# Side-chain replacements in a minibinder against an Acidobacteriaceae monooxygenase family protein

The target was an antibiotic biosynthesis monooxygenase family protein from Acidobacteriaceae, or possibly one domain of it.

Target sequence: MRKTESSESNALVNALQYRLSSRREMMVGTLAAMVGLRYAKGETPVSNRLTLVVRFRIPESQKSEFLGKLREVFTHIVKESTFIEASLVQDMRDPESILNYEVWDESPESFMKAQMTKPYRAAFEKMIVDLKIERTPAWYSTIDDWKRA

Its site combined helices with a stretch of β-sheet, mixing greasy side chains with charged ones. The binder was a 74-residue miniprotein that met this surface mainly through its first two helices.

Starting binder: SDDEDDDEEEEEMLADLRQALRIFHTAIGEDPDAPISGMDEGEVYAFYFLLSFLFPSNEEADAHYDLFLRLRAQ

This is the structural model for those sequences.
């Protein structure tokens, strides 16, 4: 019952550590999600599908260069054995809002190691850095999947 | 603001950056404490992509990427 004392006995130190732990806990939670997906399913998960959604905010003046470089990346991506499908779409009410939807047959960990490091992505990534393009990526696992019959 | 506040903020950013690097190296199957001097161009950009997941805004992700580049240049 009294194996672990309350941390209130060191309130000031705990308050500082709590703030740092909250940020590190968020980062650890991200790592656990990436590792946990692979680890929880063990060696051969039935659904190893990864849905990557990346939202971009692209001013009209940058759109031609952005699309050109992204399309060049897709000329290579479609050849990857783990690539399943992608759609590049624009918000009908906000033409600066572009969404890239990709589905891959690999874990987030494998995608980061094998795909995000590919040299053919370098020009696109340099453009993102140089132009400070806003992007908001998110990972999803598949719950259900429907295709036209 | 004064040097004291800047130093403390930078130390917090460094701690967060070190944790982001541990997450990255673990994710790609490397030693969590692998030196940043060994990262090639592809790995640097993959790490930058990961920062967009780890931080709540592009401003924060970019700030940590800038700090990473400064450390890498040393």
């Amino acid at each position: 019952m009294r194996k672990t004392e309350s941390s209130e006995s060191n309130a000031l130190v705990n308050a500082l550590q709590y703030r740092l732990s909250s940020r590190r806990e968020m980062m650890v939670g991200t790592l656990a999600a990436m590792v946990g997906l692979r680890y929880a399913k063990g060696e051969t998960p039935v659904s190893n599908r990864l849905t990557l959604v990346v939202r971009f905010r692209i001013p009209e003046s940058q759109k031609s260069e952005f699309l050109g470089k992204l399309r060049e990346v897709f000329t290579h991506i479609v050849k990857e054995s783990t690539f399943i499908e992608a759609s590049l779409v624009q918000d009908m009410r906000d033409p600066e809002s572009i969404l890239n939807y990709e589905v891959w047959d690999e874990s987030p960990e494998s995608f980061m190691k094998a795909q995000m490091t590919k040299p053919y992505r370098a020009a696109f990534e340099k453009m993102i850095v140089d132009l400070k393009i806003e992007r908001t990526p998110a990972w999803y696992s598949t719950i259900d999947d429907w295709k036209r019959a | 603001s004064d040097d004291e506040d800047d130093d403390e903020e930078e130390e917090e950013m460094l701690a967060d950056l070190r944790q982001a690097l541990r997450i990255f190296h673990t994710a790609i199957g490397e030693d969590p404490d692998a030196p940043i001097s060994g990262m090639d161009e592809g790995e640097v950009y993959a790490f930058y992509f990961l920062l967009s997941f780890l931080f709540p805004s592009n401003e924060e992700a970019d700030a940590h990427y800038d700090l990473f580049l400064r450390l890498r240049a040393q």

All structures here were modeled, and the effects on binding are estimates that no experiment has checked. Each mutant carried one replacement and was compared with the parent, meaning the best design up to that point.

## 1. Glutamine in place of Ser52

Glutamine in place of Ser52, in the binder's second helix, was predicted to boost binding. Serine had touched only the target's Pro137. Glutamine kept that contact and also packed against and hydrogen-bonded to the target's Arg135, while binder Phe53 and Pro56 picked up target Thr30 and Met26, respectively. The longer side chain probably helped by carrying a polar group to a partner beyond serine's reach. This mutant became the parent.

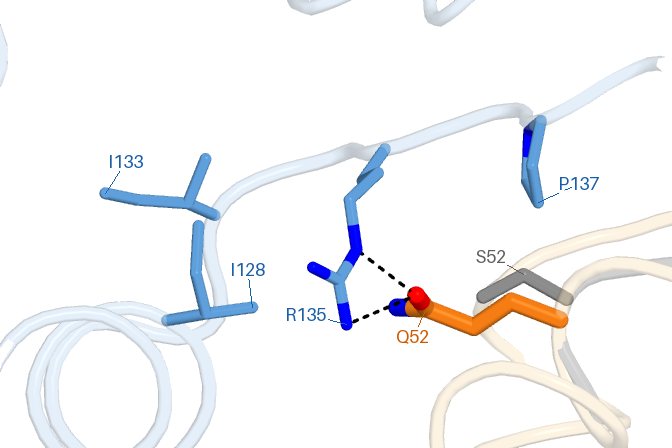
Glutamine (orange) in place of Ser52 (gray), with target residues, including Arg135 and Pro137, in blue. These views use one predicted model apiece and draw its polar contacts as dashes; the text follows the consensus of the predictions, so the two can differ.

## 2. Leucine in place of Met13

With leucine in place of Met13, in the first helix, the mutant ranked about level with the parent, which was retained. Methionine had only grazed the target's Arg23, and leucine made no lasting contact. The binder shifted, and its Asp16 and Gln19 lost hold of target Arg23 and Met27, respectively. Those contacts, including a salt bridge, appeared dispensable in this pose.

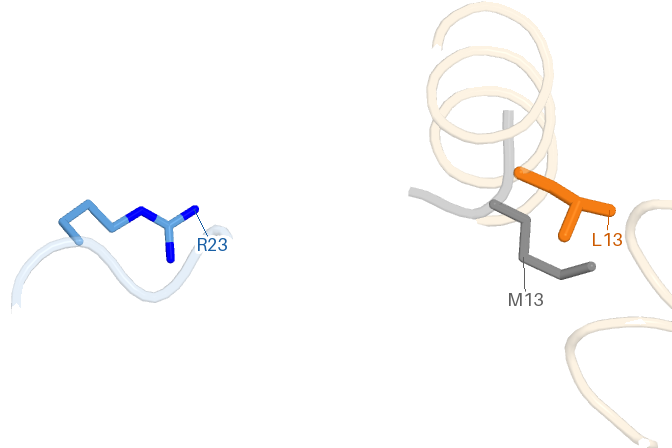
Leucine in place of Met13, shown with the target's Arg23.

## 3. Valine in place of Tyr45

Valine in place of Tyr45, in the second helix, ranked lower and was dropped. The tyrosine had lain along a target helix, against Ala122, Glu125, Lys126 and Val129, whereas valine reached only Glu125. Binder Phe53 and Leu54 also left target Thr30, and binder Pro56 left target Met26. The cost may have come from this wider loosening more than from the missing ring itself.

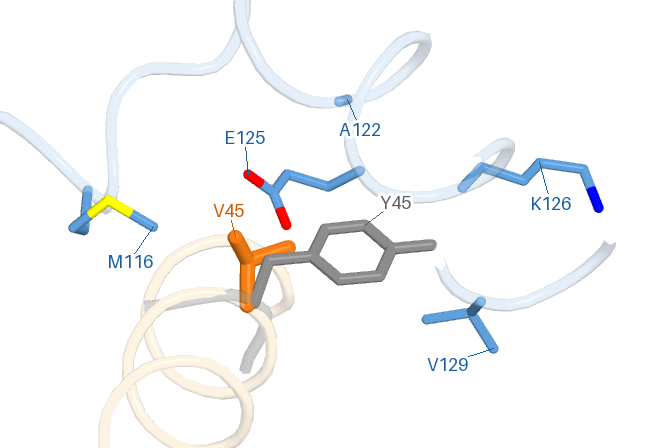
Valine in place of Tyr45, with target Ala122, Glu125, Lys126 and Val129.

## 4. Valine in place of Phe49

Putting valine in place of Phe49, in the second helix, was predicted to diminish binding sharply. The ring had nestled among the target's Leu52, Met116, Arg135, Pro137 and Trp139, a largely hydrophobic pocket between helix and sheet. The mutant could not be placed reliably on the target, plausibly because valine was too short to fill that space. Phenylalanine stayed.

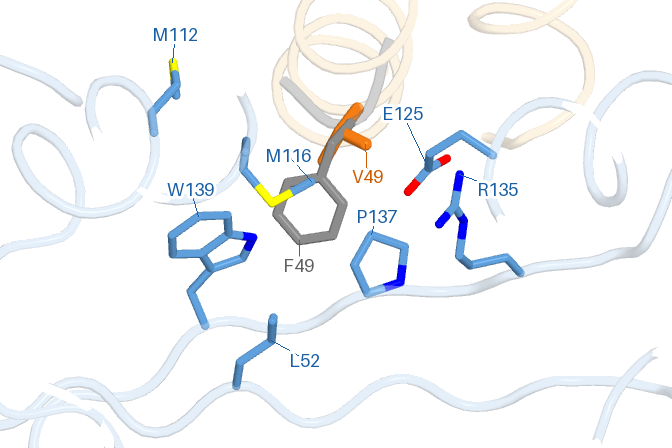
Valine in place of Phe49, with target residues including Leu52, Met116, Pro137 and Trp139.

## 5. Serine in place of Phe53

The mutant with serine in place of Phe53, also in the second helix, ranked higher. Phenylalanine had packed against the target's Thr30, Pro137, Ala138 and Trp139. Serine touched only Trp139, but added a hydrogen bond to it. Binder Asp16 stopped packing against target Arg23, and binder Pro56 against target Met26. Despite these losses, a small, neutral hydrogen-bonding group seemed to suit the spot better than a bulky ring. This mutant, carrying Gln52 and Ser53, became the parent.

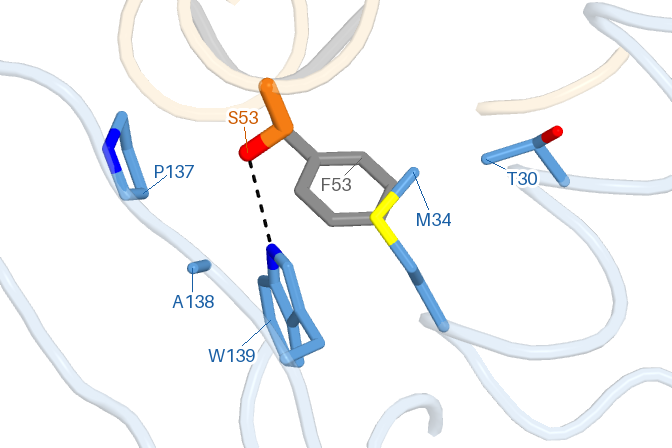
Serine in place of Phe53, with target Thr30, Pro137, Ala138 and Trp139.

## 6. Leucine in place of Phe49

Leucine in place of Phe49 ranked far lower and was discarded. In this parent, the ring's pocket also included the target's Val54. Leucine found no stable contact, the binder moved, and its Tyr45 and Ala46 came away from target Val129 and Met116, respectively. Hydrophobicity alone was apparently insufficient, suggesting that the pocket depended on the ring's size and flat shape.

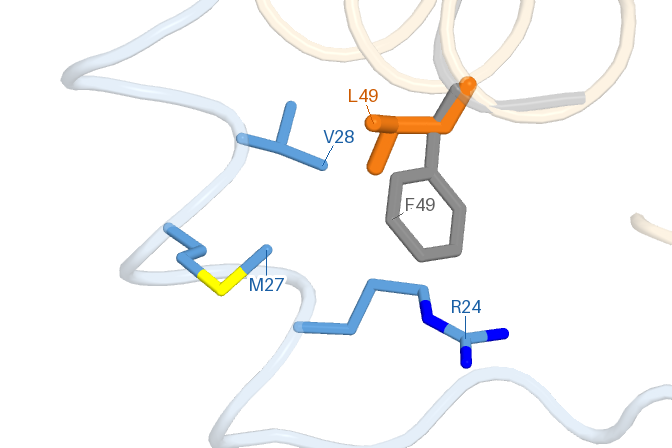
Leucine in place of Phe49, with the old binder laid onto the new pose and target Arg24, Met27 and Val28 drawn.

## 7. Tyrosine in place of Ile28

Predicted binding diminished with tyrosine in place of Ile28, in the first helix, so isoleucine stayed. Both side chains packed against the target's Met112 and Lys113. Tyrosine added a hydrogen bond to the backbone of Met112, and its own backbone bonded to Lys113. These gains did not explain the decline, a reminder that extra hydrogen bonds need not improve a design.

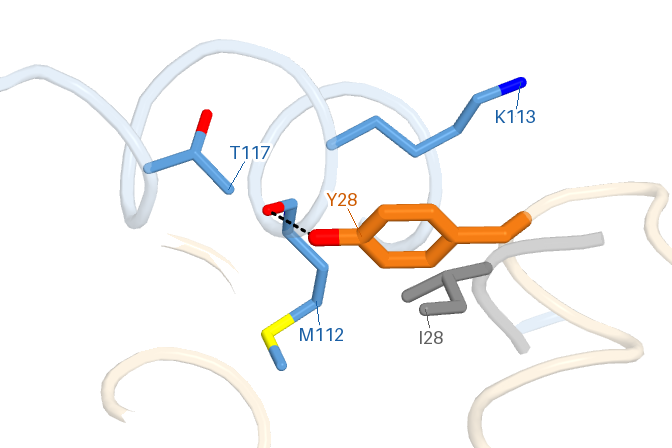
Tyrosine in place of Ile28, with target Met112, Lys113 and Thr117.

## 8. Aspartate in place of Glu8

Aspartate in place of Glu8, early in the first helix, left predicted binding essentially unchanged. Neither residue held a steady contact with the target, and the replacement shortened the side chain while preserving its charge. The parent was kept.

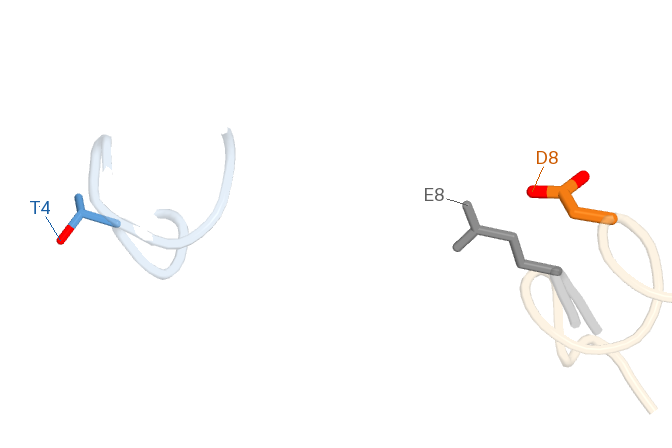
Aspartate in place of Glu8, shown with the target's Thr4.

## 9. Aspartate in place of Ala15

The ranking hardly moved with aspartate in place of Ala15, and the replacement was not adopted. This first-helix position did not engage the target before or after, which probably explained why an added negative charge was tolerated.

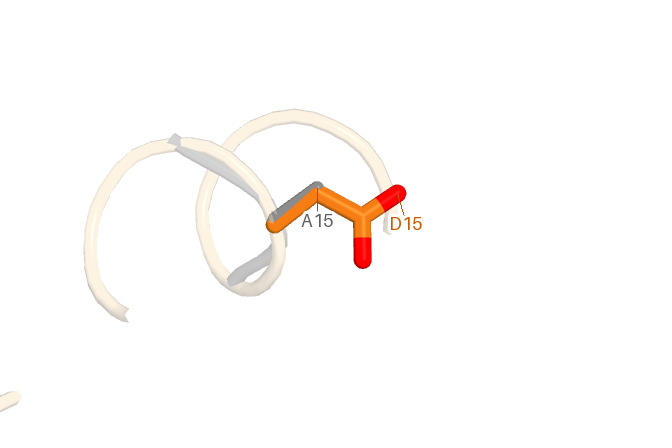
Aspartate in place of Ala15, with the old binder laid onto the new pose and no target residue near enough to draw.

## 10. Asparagine in place of Tyr45

Asparagine in place of Tyr45 ranked about the same as the parent, which remained. Like valine, it kept the target's Glu125 and gave up Ala122, Lys126 and Val129. This time, however, no other contacts were lost, and binder Ala46 gained target Met112. The ring therefore seemed optional. Because the valine and asparagine mutants had different parents, their outcomes could not be attributed to side-chain chemistry alone.

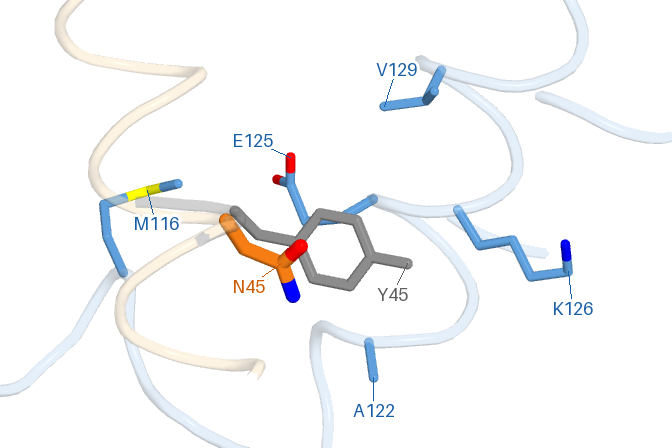
Asparagine in place of Tyr45, with target Ala122, Glu125, Lys126 and Val129.

## 11. Aspartate in place of Glu4

Aspartate in place of Glu4, near the binder's N-terminus, had no clear effect on predicted binding and was not carried forward. Neither acid made a persistent target contact, so side-chain length probably mattered little here.

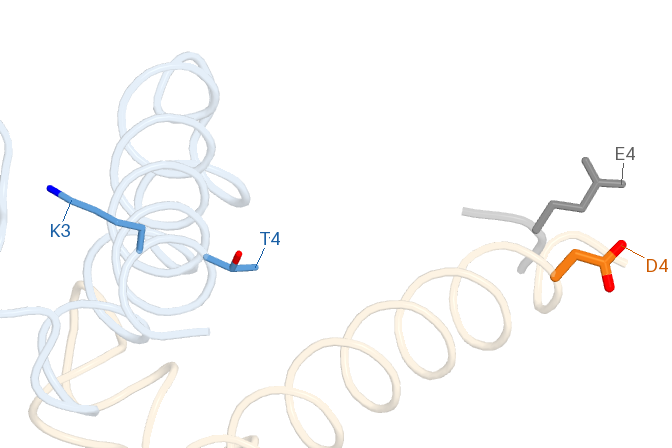
Aspartate in place of Glu4, shown with target Lys3 and Thr4.

## 12. Arginine in place of Phe49

With arginine in place of Phe49, the mutant ranked far below the parent and was set aside. No trustworthy bound arrangement emerged. Arginine would have brought a flexible, positively charged chain into a mostly hydrophobic pocket bordered by the target's Arg135. Like valine and leucine, it lacked the aromatic ring that the pocket appeared to favor.

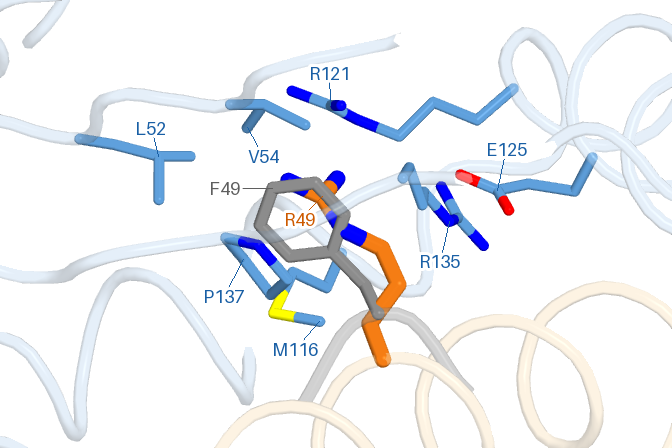
Arginine in place of Phe49, with target residues including Leu52, Val54, Met116 and Arg135.

## 13. Histidine in place of Glu4

Histidine in place of Glu4 ranked on a par with the parent, so glutamate stayed. The replacement removed a negative charge and introduced a ring, but histidine, like glutamate, found no regular partner on the target.

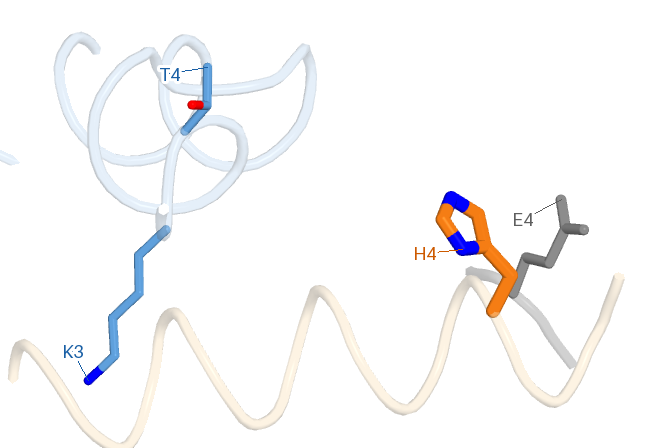
Histidine in place of Glu4, shown with target Lys3 and Thr4.

## 14. Glutamine in place of Glu4

Predicted binding held steady with glutamine in place of Glu4, and the parent was again kept. The neutral amide formed no lasting target contact either. Together with aspartate and histidine, it suggested that this position lay outside the working interface.

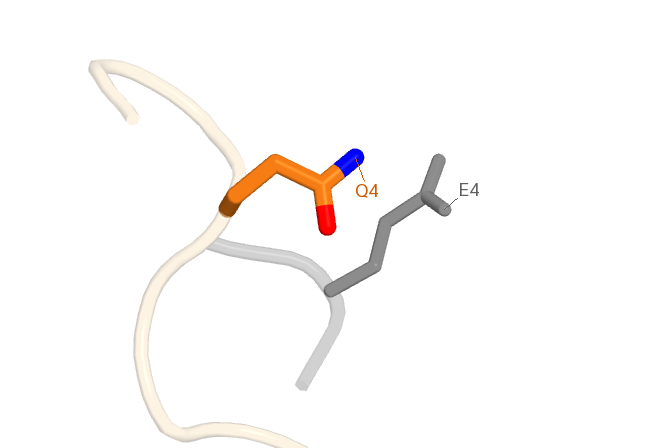
Glutamine in place of Glu4, with the old binder laid onto the new pose and no target residue within drawing range.

## 15. Aspartate in place of Ser53

Aspartate in place of Ser53 was predicted to diminish binding, and serine was retained. Aspartate still hydrogen-bonded to the target's Trp139 but no longer packed against it. It instead touched target Gly29 and bonded to the backbone of Thr30 and Leu31, while the binder shifted and its Phe49 gained target Met112. The new bonds may not have repaid the cost of taking a charged group out of water, a cost that neutral serine largely avoided.

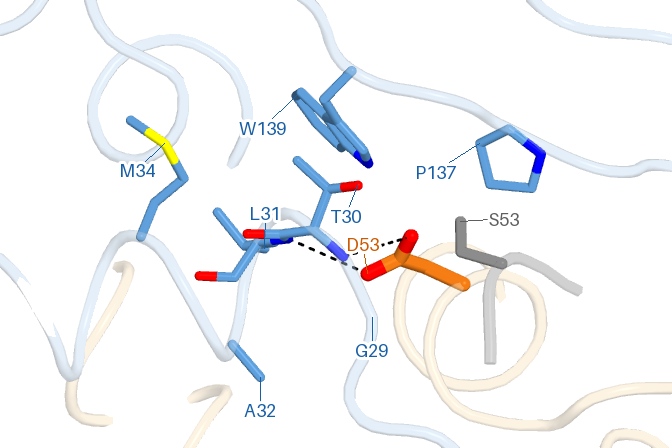
Aspartate in place of Ser53, with target Gly29, Thr30, Leu31 and Trp139.

## 16. Glutamate in place of Gln19

Glutamate in place of Gln19, in the first helix, made little difference to the ranking and was not kept. Glutamine had brushed the target's Met27 and Val28, while glutamate packed against Met27. The similarly shaped side chains seemed interchangeable at this edge of the interface.

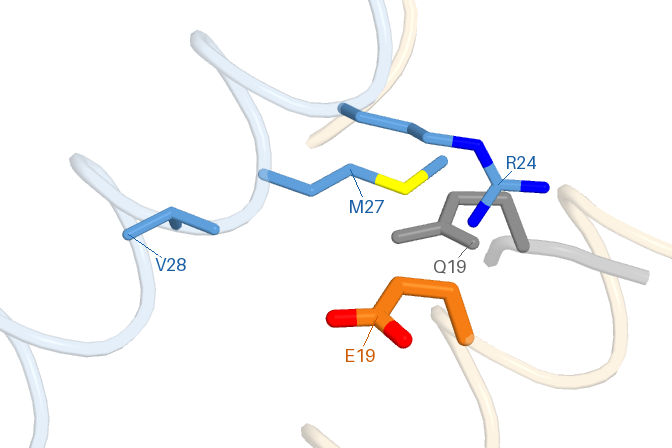
Glutamate in place of Gln19, with target Arg24, Met27 and Val28.

## What the predictions favored

The best design was mutant 5, carrying glutamine in place of Ser52 and serine in place of Phe53. It ranked far higher than the starting binder, and its interface was modeled with confidence.

Final binder: SDDEDDDEEEEEMLADLRQALRIFHTAIGEDPDAPISGMDEGEVYAFYFLLQSLFPSNEEADAHYDLFLRLRAQ

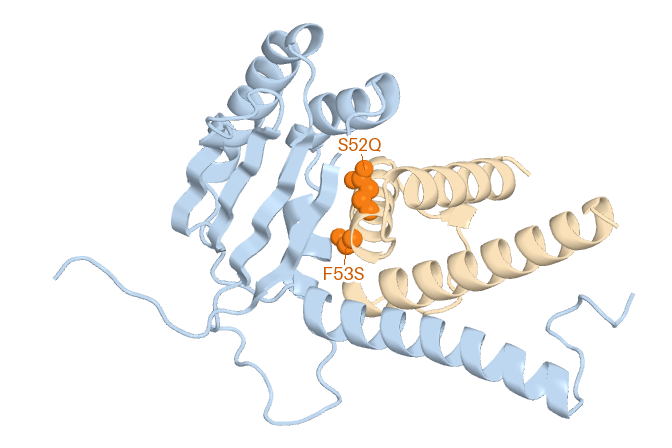
The final complex, with the target in pale blue, the binder in pale orange and the side chains that differ from the start as orange spheres.

Above all, the predictions favored phenylalanine at binder position 49, filling the pocket formed by target Leu52, Val54, Met116, Arg135, Pro137 and Trp139. Beside it they favored neutral hydrogen-bonding side chains: a long glutamine at 52 to reach target Arg135, and a small serine at 53 against target Trp139.

Around this center, binder Ile28 packed against target Met112 and Lys113, and Tyr45 lay along the target helix bearing Glu125, although asparagine served about as well there. Other contacts were never probed by direct replacement. Among them, binder Phe24 and Leu50 met target Met112, Ala46 met Met116, Tyr48 and Tyr65 met Val129, and Asp16 formed salt bridges with Arg23 and Arg24.

Replacements at binder positions 4, 8, 13, 15 and 19 offered no predicted gain. The choices to avoid, on these predictions, were valine at 45, tyrosine at 28, a bulky ring or an acid at 53 and, most of all, giving up the ring at 49.